# Side-chain changes in a nanobody against a TlpA family reductase

The starting design was a 112-residue nanobody, modelled with all three CDRs against a mostly helical patch of a TlpA family protein disulfide reductase from Comamonadaceae. Every structure and binding effect here was predicted by computer rather than measured in a lab.

Target sequence: MEQVELVNGQPVDLNQYAGKPLVIYFGADWCAPCVANGRPAVIDAFNKYQARGLQVLFVDLDDPFKFRGKKINESRELGLPIAMRAAPAAGREKMRQFDFGTFGRIQVVPTAIVLNREGKVVAKIEQGTRLRDELDGAVAPLMR

Starting nanobody: EVQLVESGGGLVQAGGSLRLSCVASGITVSKYALAWYRQPPGNERDWVATINPKYINYADSVKGRFTVSRDNAKNTLYLQMNSLEPEDTATYYCWDYFNKIWGQGTLVTVSS

Co-folded model of the target and the binder:
């Protein structure tokens, strides 16, 4: 089970999202489809739905020893929480399969997990080419 | 230590205008994503607007009437509120997303 922490130094606490729809997005800068498609799609969904309560958490799989500073700047500027692995095993910065406990096994990036207001997973969206349309399709019904 | 201090609230006639200020310390307003929220009496806090280095986004209910801006020299975030309606009555807060810090709020009352 991979441990993650927010780049601002706070723990990841999913209870703070209780009662709100949540997108958890897994990606990395070494992942070309993440940069080209996945991350922009999630940012666009947040901008479209934040007024209706949508929350977003980015889980960034880049090497925290090299990239935490960059991700702090990105989180600060975007106003969106970014988590990184707390202690990745050496040589694992490009792993495509991760076990993140309550999120189940992440087999590919980009991956977006959509949770409803009760904290139930209602979609798991893999691969960048379908992510934008599938994300909107999964999030829109949650926006009452 | 990060602090956000709102001011400029008061009583205003419907159709009128008011400008709120949020003075920041411990952060640089030009480099941080900040937001305005409001809490109507007896209700939960509602998102009003977000500004970050790349864009500004508004709630549908205030779009076209409210404008967010920054004064970097004063390290201050502004909310210009025009065409005010009684439904805009609320305590207005600024919010620092990264540090998760609220200001103390400033009350706006719009009379009919």
């Amino acid at each position: 089970m991979e441990q993650v922490e927010l780049v601002n130094g706070q723990p990841v606490d999913l209870n703070q999202y209780a009662g709100k729809p949540l997108v958890i997005y897994f990606g990395a800068d070494w992942c070309a489809p993440c940069v080209a498609n996945g991350r922009p799609a999630v940012i666009d969904a947040f901008n479209k739905y934040q007024a209706r309560g949508l929350q977003v958490l980015f889980v960034d799989l880049d090497d925290p020893f090299k990239f935490r500073g960059k991700k702090i700047n990105e989180s600060r500027e975007l106003g969106l929480p970014i988590a990184m692995r707390a202690a990745p095993a050496a040589g694992r910065e490009k792993m495509r399969q991760f076990d993140f406990g309550t999120f189940g096994r992440i087999q590919v990036v980009p991956t977006a997990i959509v949770l409803n207001r009760e904290g139930k997973v209602v979609a798991k969206i893999e691969q960048g080419t379908r992510l934008r349309d599938e994300l909107d399709g999964a999030v829109a019904p949650l926006m009452r | 230590e990060v602090q956000l201090v709102e001011s400029g609230g008061g009583l205003v006639q419907a159709g009128g205008s008011l400008r709120l200020s949020c003075v920041a310390s411990g952060i640089t307003v030009s480099k941080y994503a900040l937001a305005w929220y409001r809490q109507p009496p007896g209700n939960e806090r509602d998102w009003v607007a977000t500004i970050n280095p790349k864009y500004i986004n508004y709630a549908d209910s205030v779009k076209g009437r409210f404008t967010v801006s920054r004064d970097n020299a004063k390290n201050t975030l502004y909310l210009q509120m025009n065409s005010l309606e009684p439904e805009d009555t609320a305590t207005y807060y600024c919010w620092d997303y990264f540090n998760k810090i609220w200001g103390q709020g400033t009350l706006v009352t719009v009379s009919s």

Numbering is sequential along each chain and follows no antibody scheme. The binder's CDR1 lay along the target's Arg76, with Ala33 making a backbone-to-backbone hydrogen bond and Tyr32 resting against it. CDR2 reached the target's Asn47 and Glu77, while framework Trp47 covered the target's Gln50 and Ala51. In CDR3, Phe98 nestled among the target's Asn8, Ile72, Ser75 and Arg76.

Each design below was built on the best one so far, the template, and compared with it. Changes were carried forward only when a design became the new template.

## CDR2 and the target's Asn47 and Glu77

P53K with Y55F was predicted to place the design far above the starting nanobody. Pro53 had only rested against the target's Glu77, whereas lysine added a salt bridge and a backbone hydrogen bond. Proline has no backbone NH to donate, which may explain the latter. Phe55 gave up the tyrosine's hydrogen bond to the target's Asn47 but lay against both Asn47 and Phe46. The binder's Ala33 and Asn52 also gained contact with the target's Leu78. The credit could not be divided between the changes, and both entered the template.

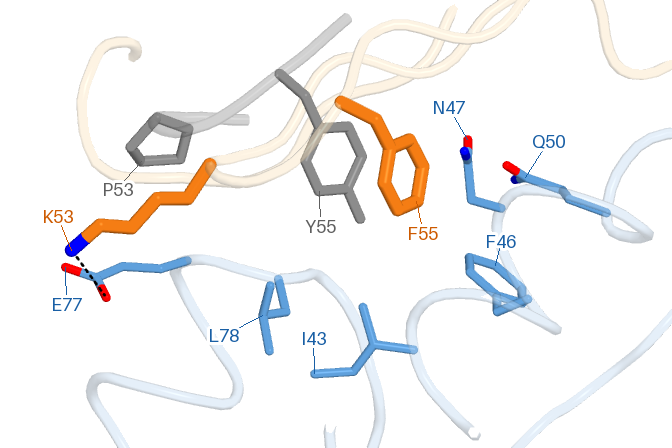
P53K and Y55F near the target's Phe46, Asn47, Glu77 and Leu78, with old side chains gray, new ones orange and target residues blue. Throughout, dashed lines are the polar contacts of just the one model drawn; the text counts only contacts that most of the models share.

With T50V and N57Y on the binder, predicted binding fell sharply, and the model found no convincing placement. The template's Thr50 had hydrogen-bonded to the target's Gln50, and its Asn57 to Asn47. Valine has threonine's shape without the hydroxyl, and tyrosine is much bulkier than asparagine, so both polar contacts may have suffered.

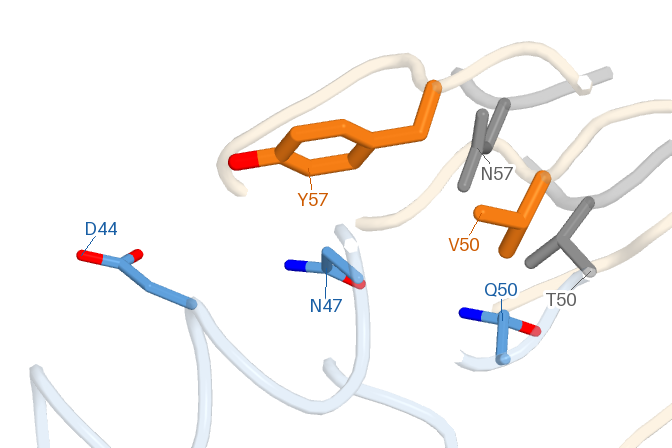
T50V and N57Y with the target's Asp44, Asn47 and Gln50.

## CDR1 and CDR3 around the target's Arg76

The Y32A and N99T variant was computed to be a much weaker binder than the template, with no reliable pose. Tyr32 had lain against the target's Arg76, while Asn99 only grazed the target's Gln10. Losing the ring seemed the likelier cause, since alanine offers an arginine side chain little to lean on.

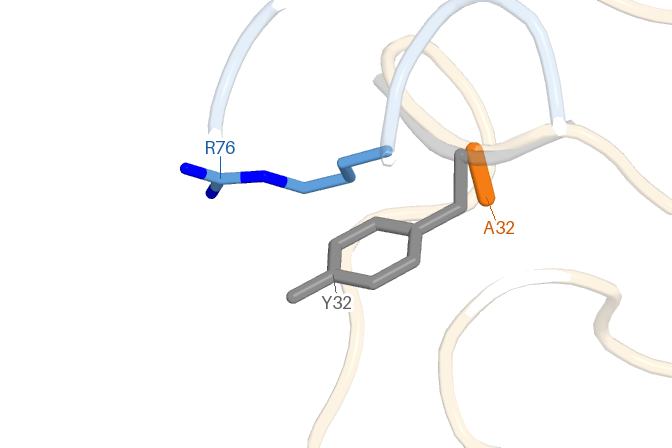
Y32A beside the target's Arg76, laid onto the template's pose.

After Y32Q and Y97M, the modelled interface was about as stable as before, and the template stayed. Gln32 still rested on the target's Arg76. Met97 kept the contact with the target's Gly79 but lost Tyr97's hydrogen bond to Gln50. Apparently neither ring was essential when these long, flexible side chains stood in.

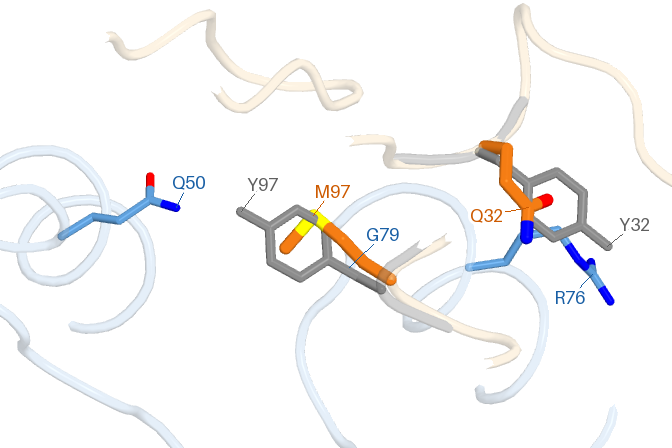
Y32Q and Y97M with the target's Gln50, Arg76 and Gly79.

With A33V and Y97L, the complex was predicted to bind far less tightly, and its arrangement became uncertain. Ala33 had sat against the target's Leu78, with its backbone bonded to Arg76. A branched valine could have crowded that close approach. Leu97 could not have kept the tyrosine's hydrogen bond to the target's Gln50, though methionine had managed without it.

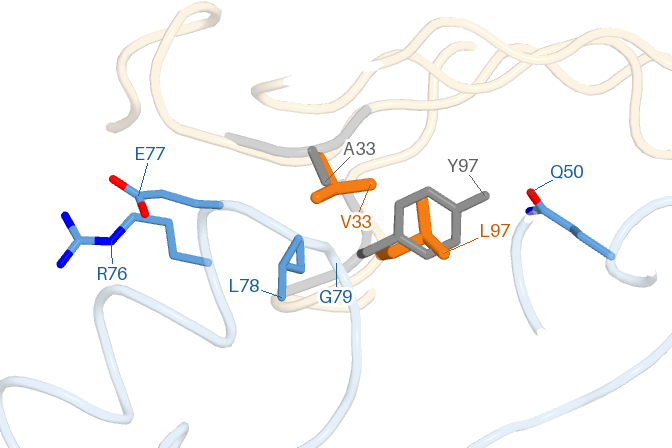
A33V and Y97L laid onto the template's pose, near the target's Gln50, Arg76, Leu78 and Gly79.

Grafting T28D and F98R onto the template greatly loosened its predicted grip, leaving no dependable pose. Thr28 had made no lasting target contact, so suspicion fell on the loss of Phe98. Arginine would have put a positive charge where the ring had fitted among the target's Asn8, Ile72, Ser75 and the already positive Arg76.

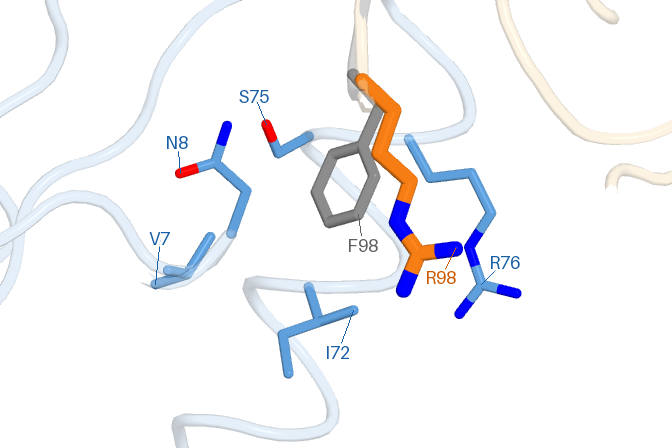
F98R laid onto the template's pose, among the target's Val7, Asn8, Ile72, Ser75 and Arg76.

## The target's Arg76 to Leu78 stretch and the CDR2 face

Y32R with K53S came out far below the template in predicted binding, and the binder could not be placed with confidence. Arg32 would have faced a like charge in the target's Arg76, where tyrosine had packed. Serine could not have reproduced Lys53's salt bridge to the target's Glu77. Either could have been responsible.

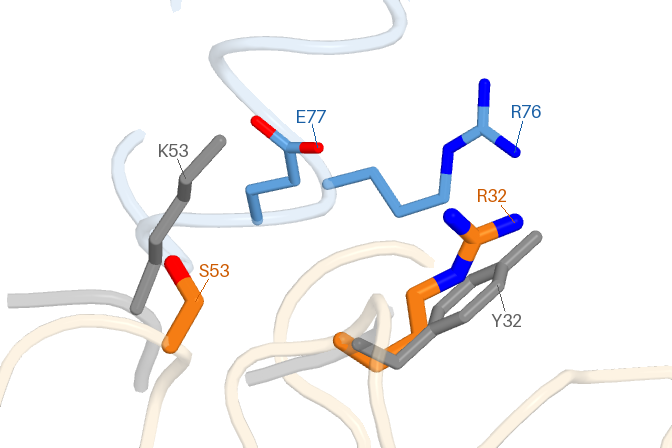
Y32R and K53S laid onto the template's pose, beside the target's Arg76 and Glu77.

A33E and F55L sent computed binding steeply down, with no trustworthy complex. Glutamate would have brought bulk and charge to Ala33's close contact with the target's Leu78, near the acidic Glu77. Leucine kept position 55 hydrophobic but lacked the flat ring that had covered the target's Phe46 and Asn47.

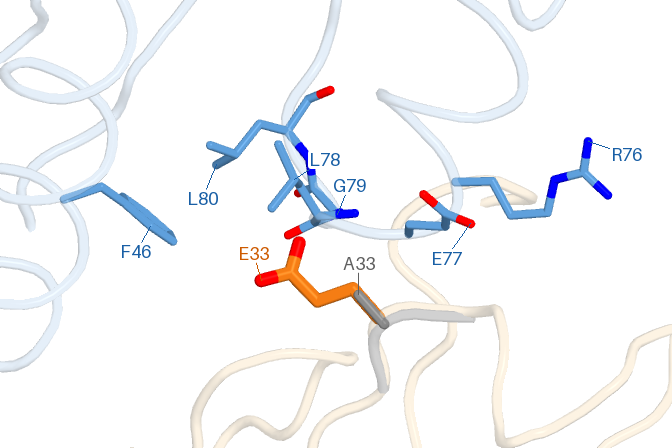
A33E laid onto the template's pose, near the target's Phe46, Arg76, Glu77 and Leu78.

The T50S and N57Y variant was a weaker predicted binder than the template. Ser50 only brushed the target's Gln50, which gained a hydrogen bond from the binder's Trp47. Tyr57 packed against and hydrogen-bonded to the target's Asn47, but the bond to that residue's backbone disappeared, as did the binder's Phe55 contact with it. The larger ring may have displaced its neighbour. The loss was milder than with T50V and N57Y, suggesting that serine suited position 50 better than valine did.

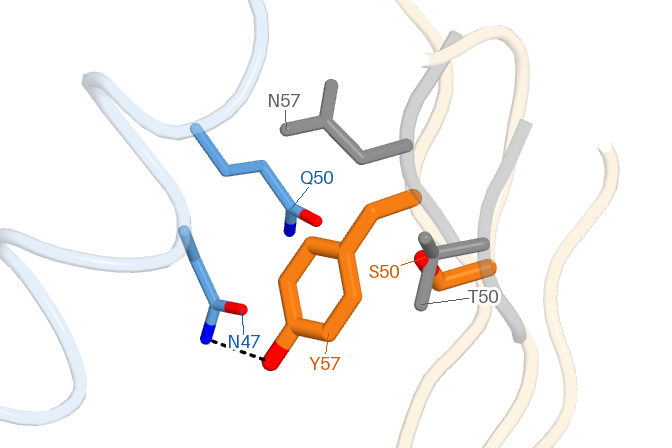
T50S and N57Y with the target's Asn47 and Gln50.

## CDR3 and its neighbouring loops

Y97T and K100N gave a modelled interface more stable than the template's. The changed residues did not explain why: Thr97 lost the hydrogen bond to the target's Gln50 and hardly reached Gly79, while Asn100 lost even the lysine's glancing contacts. Elsewhere, though, the binder's Tyr32 gained a hydrogen bond to the target's Asn73 and packing against Glu77, and the binder's Phe98 reached the target's Val7. The loops may have settled more snugly. This design became the template.

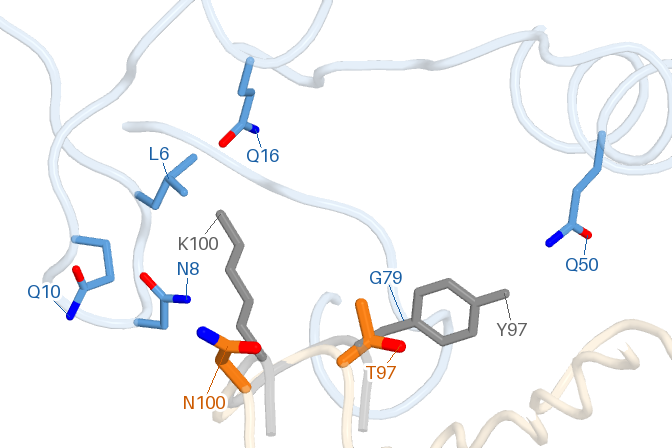
Y97T and K100N with the target's Leu6, Asn8, Gln10, Gln16, Gln50 and Gly79.

With Y32D and F55H, the complex was expected to bind much less tightly. Asp32 formed a salt bridge with the target's Arg76 but lost the tyrosine's contacts with Asn73 and Glu77. The more polar His55 left the target's Phe46 and scarcely met Asn47. The binder's Asn52, Lys53 and Asn57 also lost hydrogen bonds to the target's Leu78, Glu77 and Gln50, respectively. The new charge pair apparently could not make up for this wider loosening.

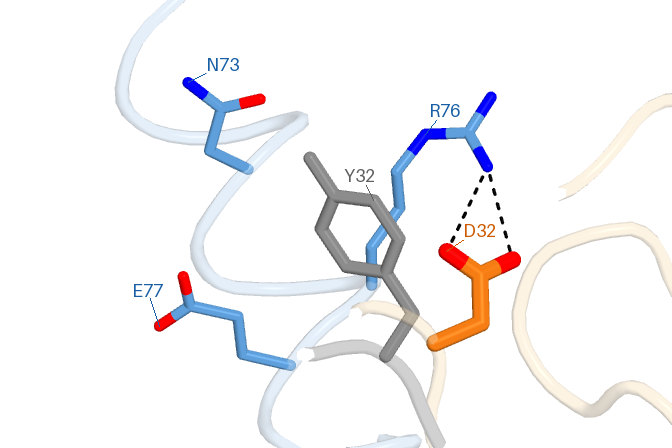
Y32D with the target's Asn73, Arg76 and Glu77.

Adding N57R and F98R badly weakened the template's predicted hold, and no clear pose emerged. Asn57 had been hydrogen-bonding to the target's Asn47 and Gln50, at a spacing that a long arginine might not match. Arg98 again replaced the well-packed ring with a charge near the target's Arg76.

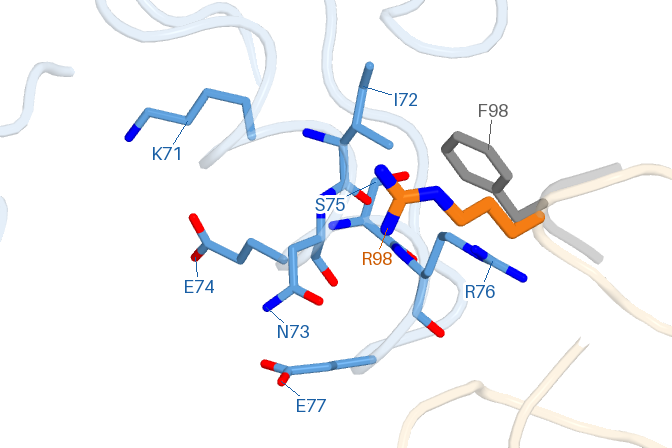
F98R laid onto the template's pose, near the target's Ile72, Ser75 and Arg76.

K31T with F98Q ranked far below the template in the predictions, without a credible placement. Lys31 had only skimmed the target's Asn73 and Glu77, making the loss of Phe98 the more plausible cause. Glutamine is neutral, so charge repulsion alone seemed insufficient to explain the results at position 98. The ring's packing against the target's Val7 and Ile72 probably mattered too.

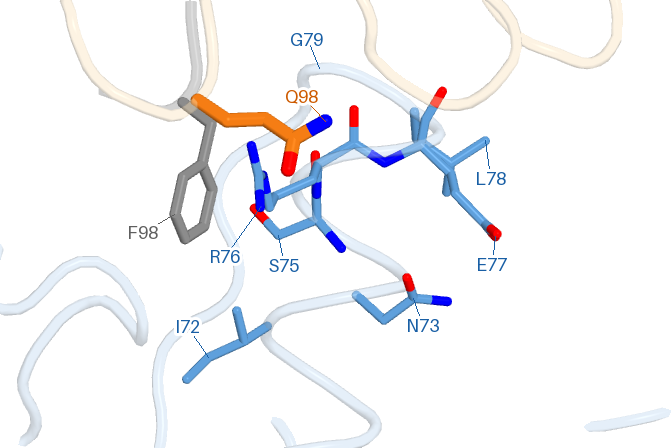
F98Q laid onto the template's pose, near the target's Ile72, Ser75, Arg76 and Gly79.

With T97Y and N99D on the binder, predicted binding rose. The restored Tyr97 spread across the target's Gly79, Leu80 and Pro81, where threonine had made little contact. Asp99 turned a faint touch on the target's Arg76 into a salt bridge, and unlike Asp32 it did so with Tyr32 still in place. Either change or both could have helped, and both joined the template.

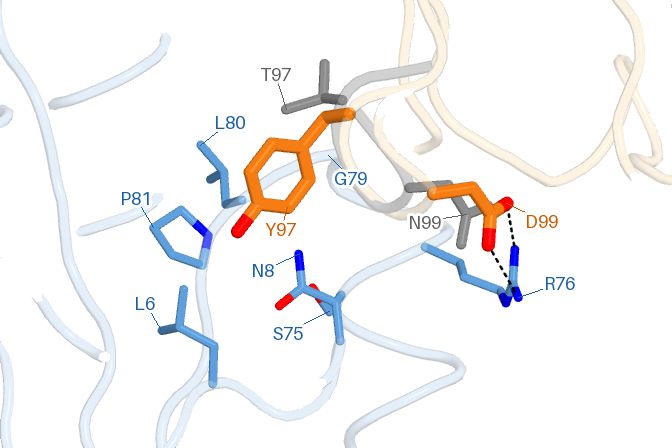
T97Y and N99D with the target's Arg76, Gly79, Leu80 and Pro81.

## Position 55 and the target's Phe46 and Asn47

The F55I and F98S variant was modelled as a far weaker binder, and its pose was unresolved. Branched isoleucine probably fitted the target's Phe46 and Asn47 less well than a flat ring. Serine would have left most of Phe98's space against the target's Val7, Ile72 and Arg76 empty.

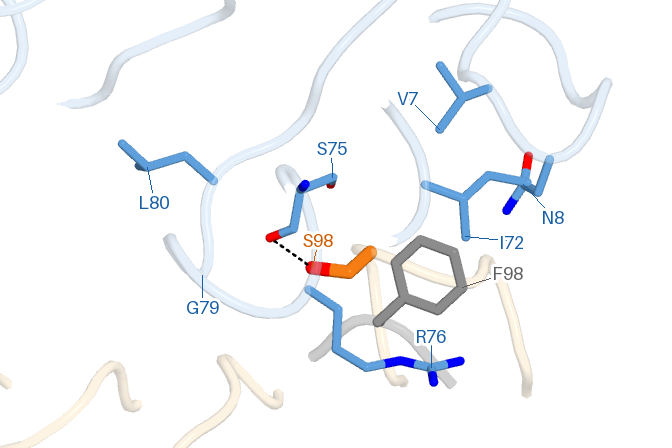
F98S among the target's Val7, Asn8, Ile72, Ser75 and Arg76.

After F55Y and Y97S, the interface was predicted to be less stable. Tyr55 hydrogen-bonded to the target's Asp44 and lay against Ile43 and Asn47, but no longer against Phe46. Ser97 bonded to the backbone of the target's Gly79 while giving up the tyrosine's broad packing. The new hydrogen bonds seemingly did not repay the lost nonpolar contact.

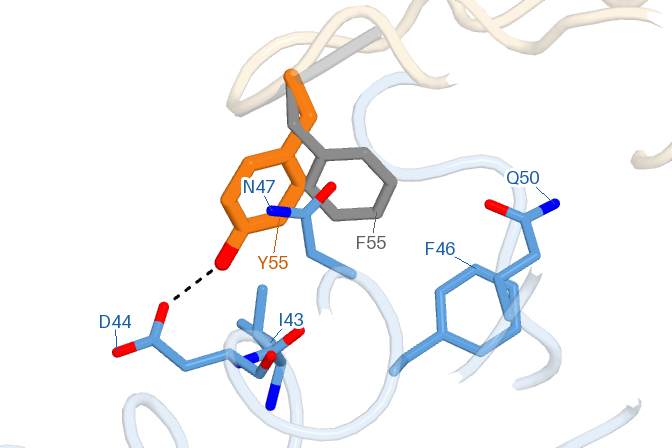
F55Y with the target's Ile43, Asp44, Phe46, Asn47 and Gln50.

With K53R and F55I, the complex was computed to bind far less tightly. The binder shifted position, and neither new residue held a steady target contact. Its Ala33 also left the target's Leu78, and its Asn57 lost a hydrogen bond to the target's Asn47. Keeping a positive charge at 53 and a hydrophobic residue at 55 was not enough, which suggested that shape mattered at one or both.

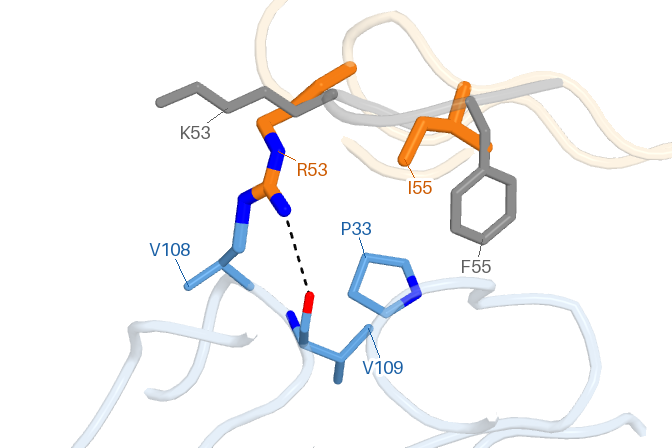
K53R and F55I, with the old binder laid onto the new pose near the target's Pro33, Val108 and Val109.

## The interface as a whole

The best design was the template that came from T97Y and N99D. It differed from the start by P53K, Y55F, N99D and K100N, and was predicted to bind far better, with a confidently modelled interface.

Its sequence: EVQLVESGGGLVQAGGSLRLSCVASGITVSKYALAWYRQPPGNERDWVATINKKFINYADSVKGRFTVSRDNAKNTLYLQMNSLEPEDTATYYCWDYFDNIWGQGTLVTVSS

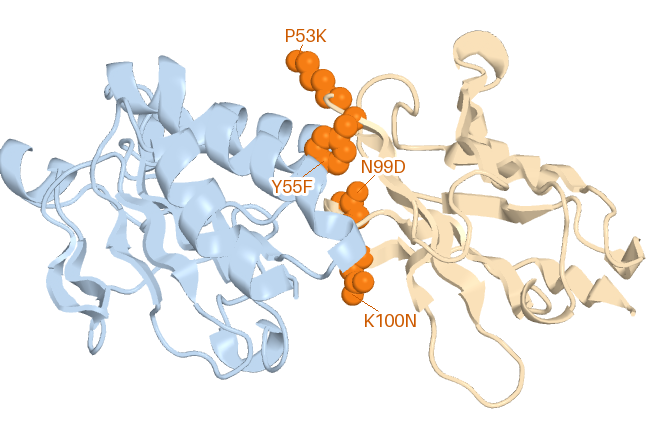
The whole final complex, with the target pale blue, the binder pale orange and side chains that differ from the start as orange spheres.

Changes always came in pairs, so preferences at single positions remained inferences. The predictions favored a binder built around the target's Arg76 to Leu78 stretch. A small Ala33 allowed backbone pairing, Tyr32 and Asp99 met the target's Arg76 with packing and opposite charge, and Lys53 paired with the target's Glu77.

On either side, they favored phenylalanine: at binder position 98 against the target's Val7, Asn8, Ile72, Ser75 and Arg76, and at 55 against its Phe46 and Asn47. Compact hydrogen-bonding residues suited positions 50, 52 and 57, facing the target's Gln50, Leu78 and Asn47. Position 97 was more forgiving, with tyrosine giving the broadest contact, and position 100 needed no steady contact at all.

The predictions argued against enlarging Ala33 or Asn57, putting alanine or a charge at 32, replacing Lys53, or trading either phenylalanine for a polar, charged or branched side chain.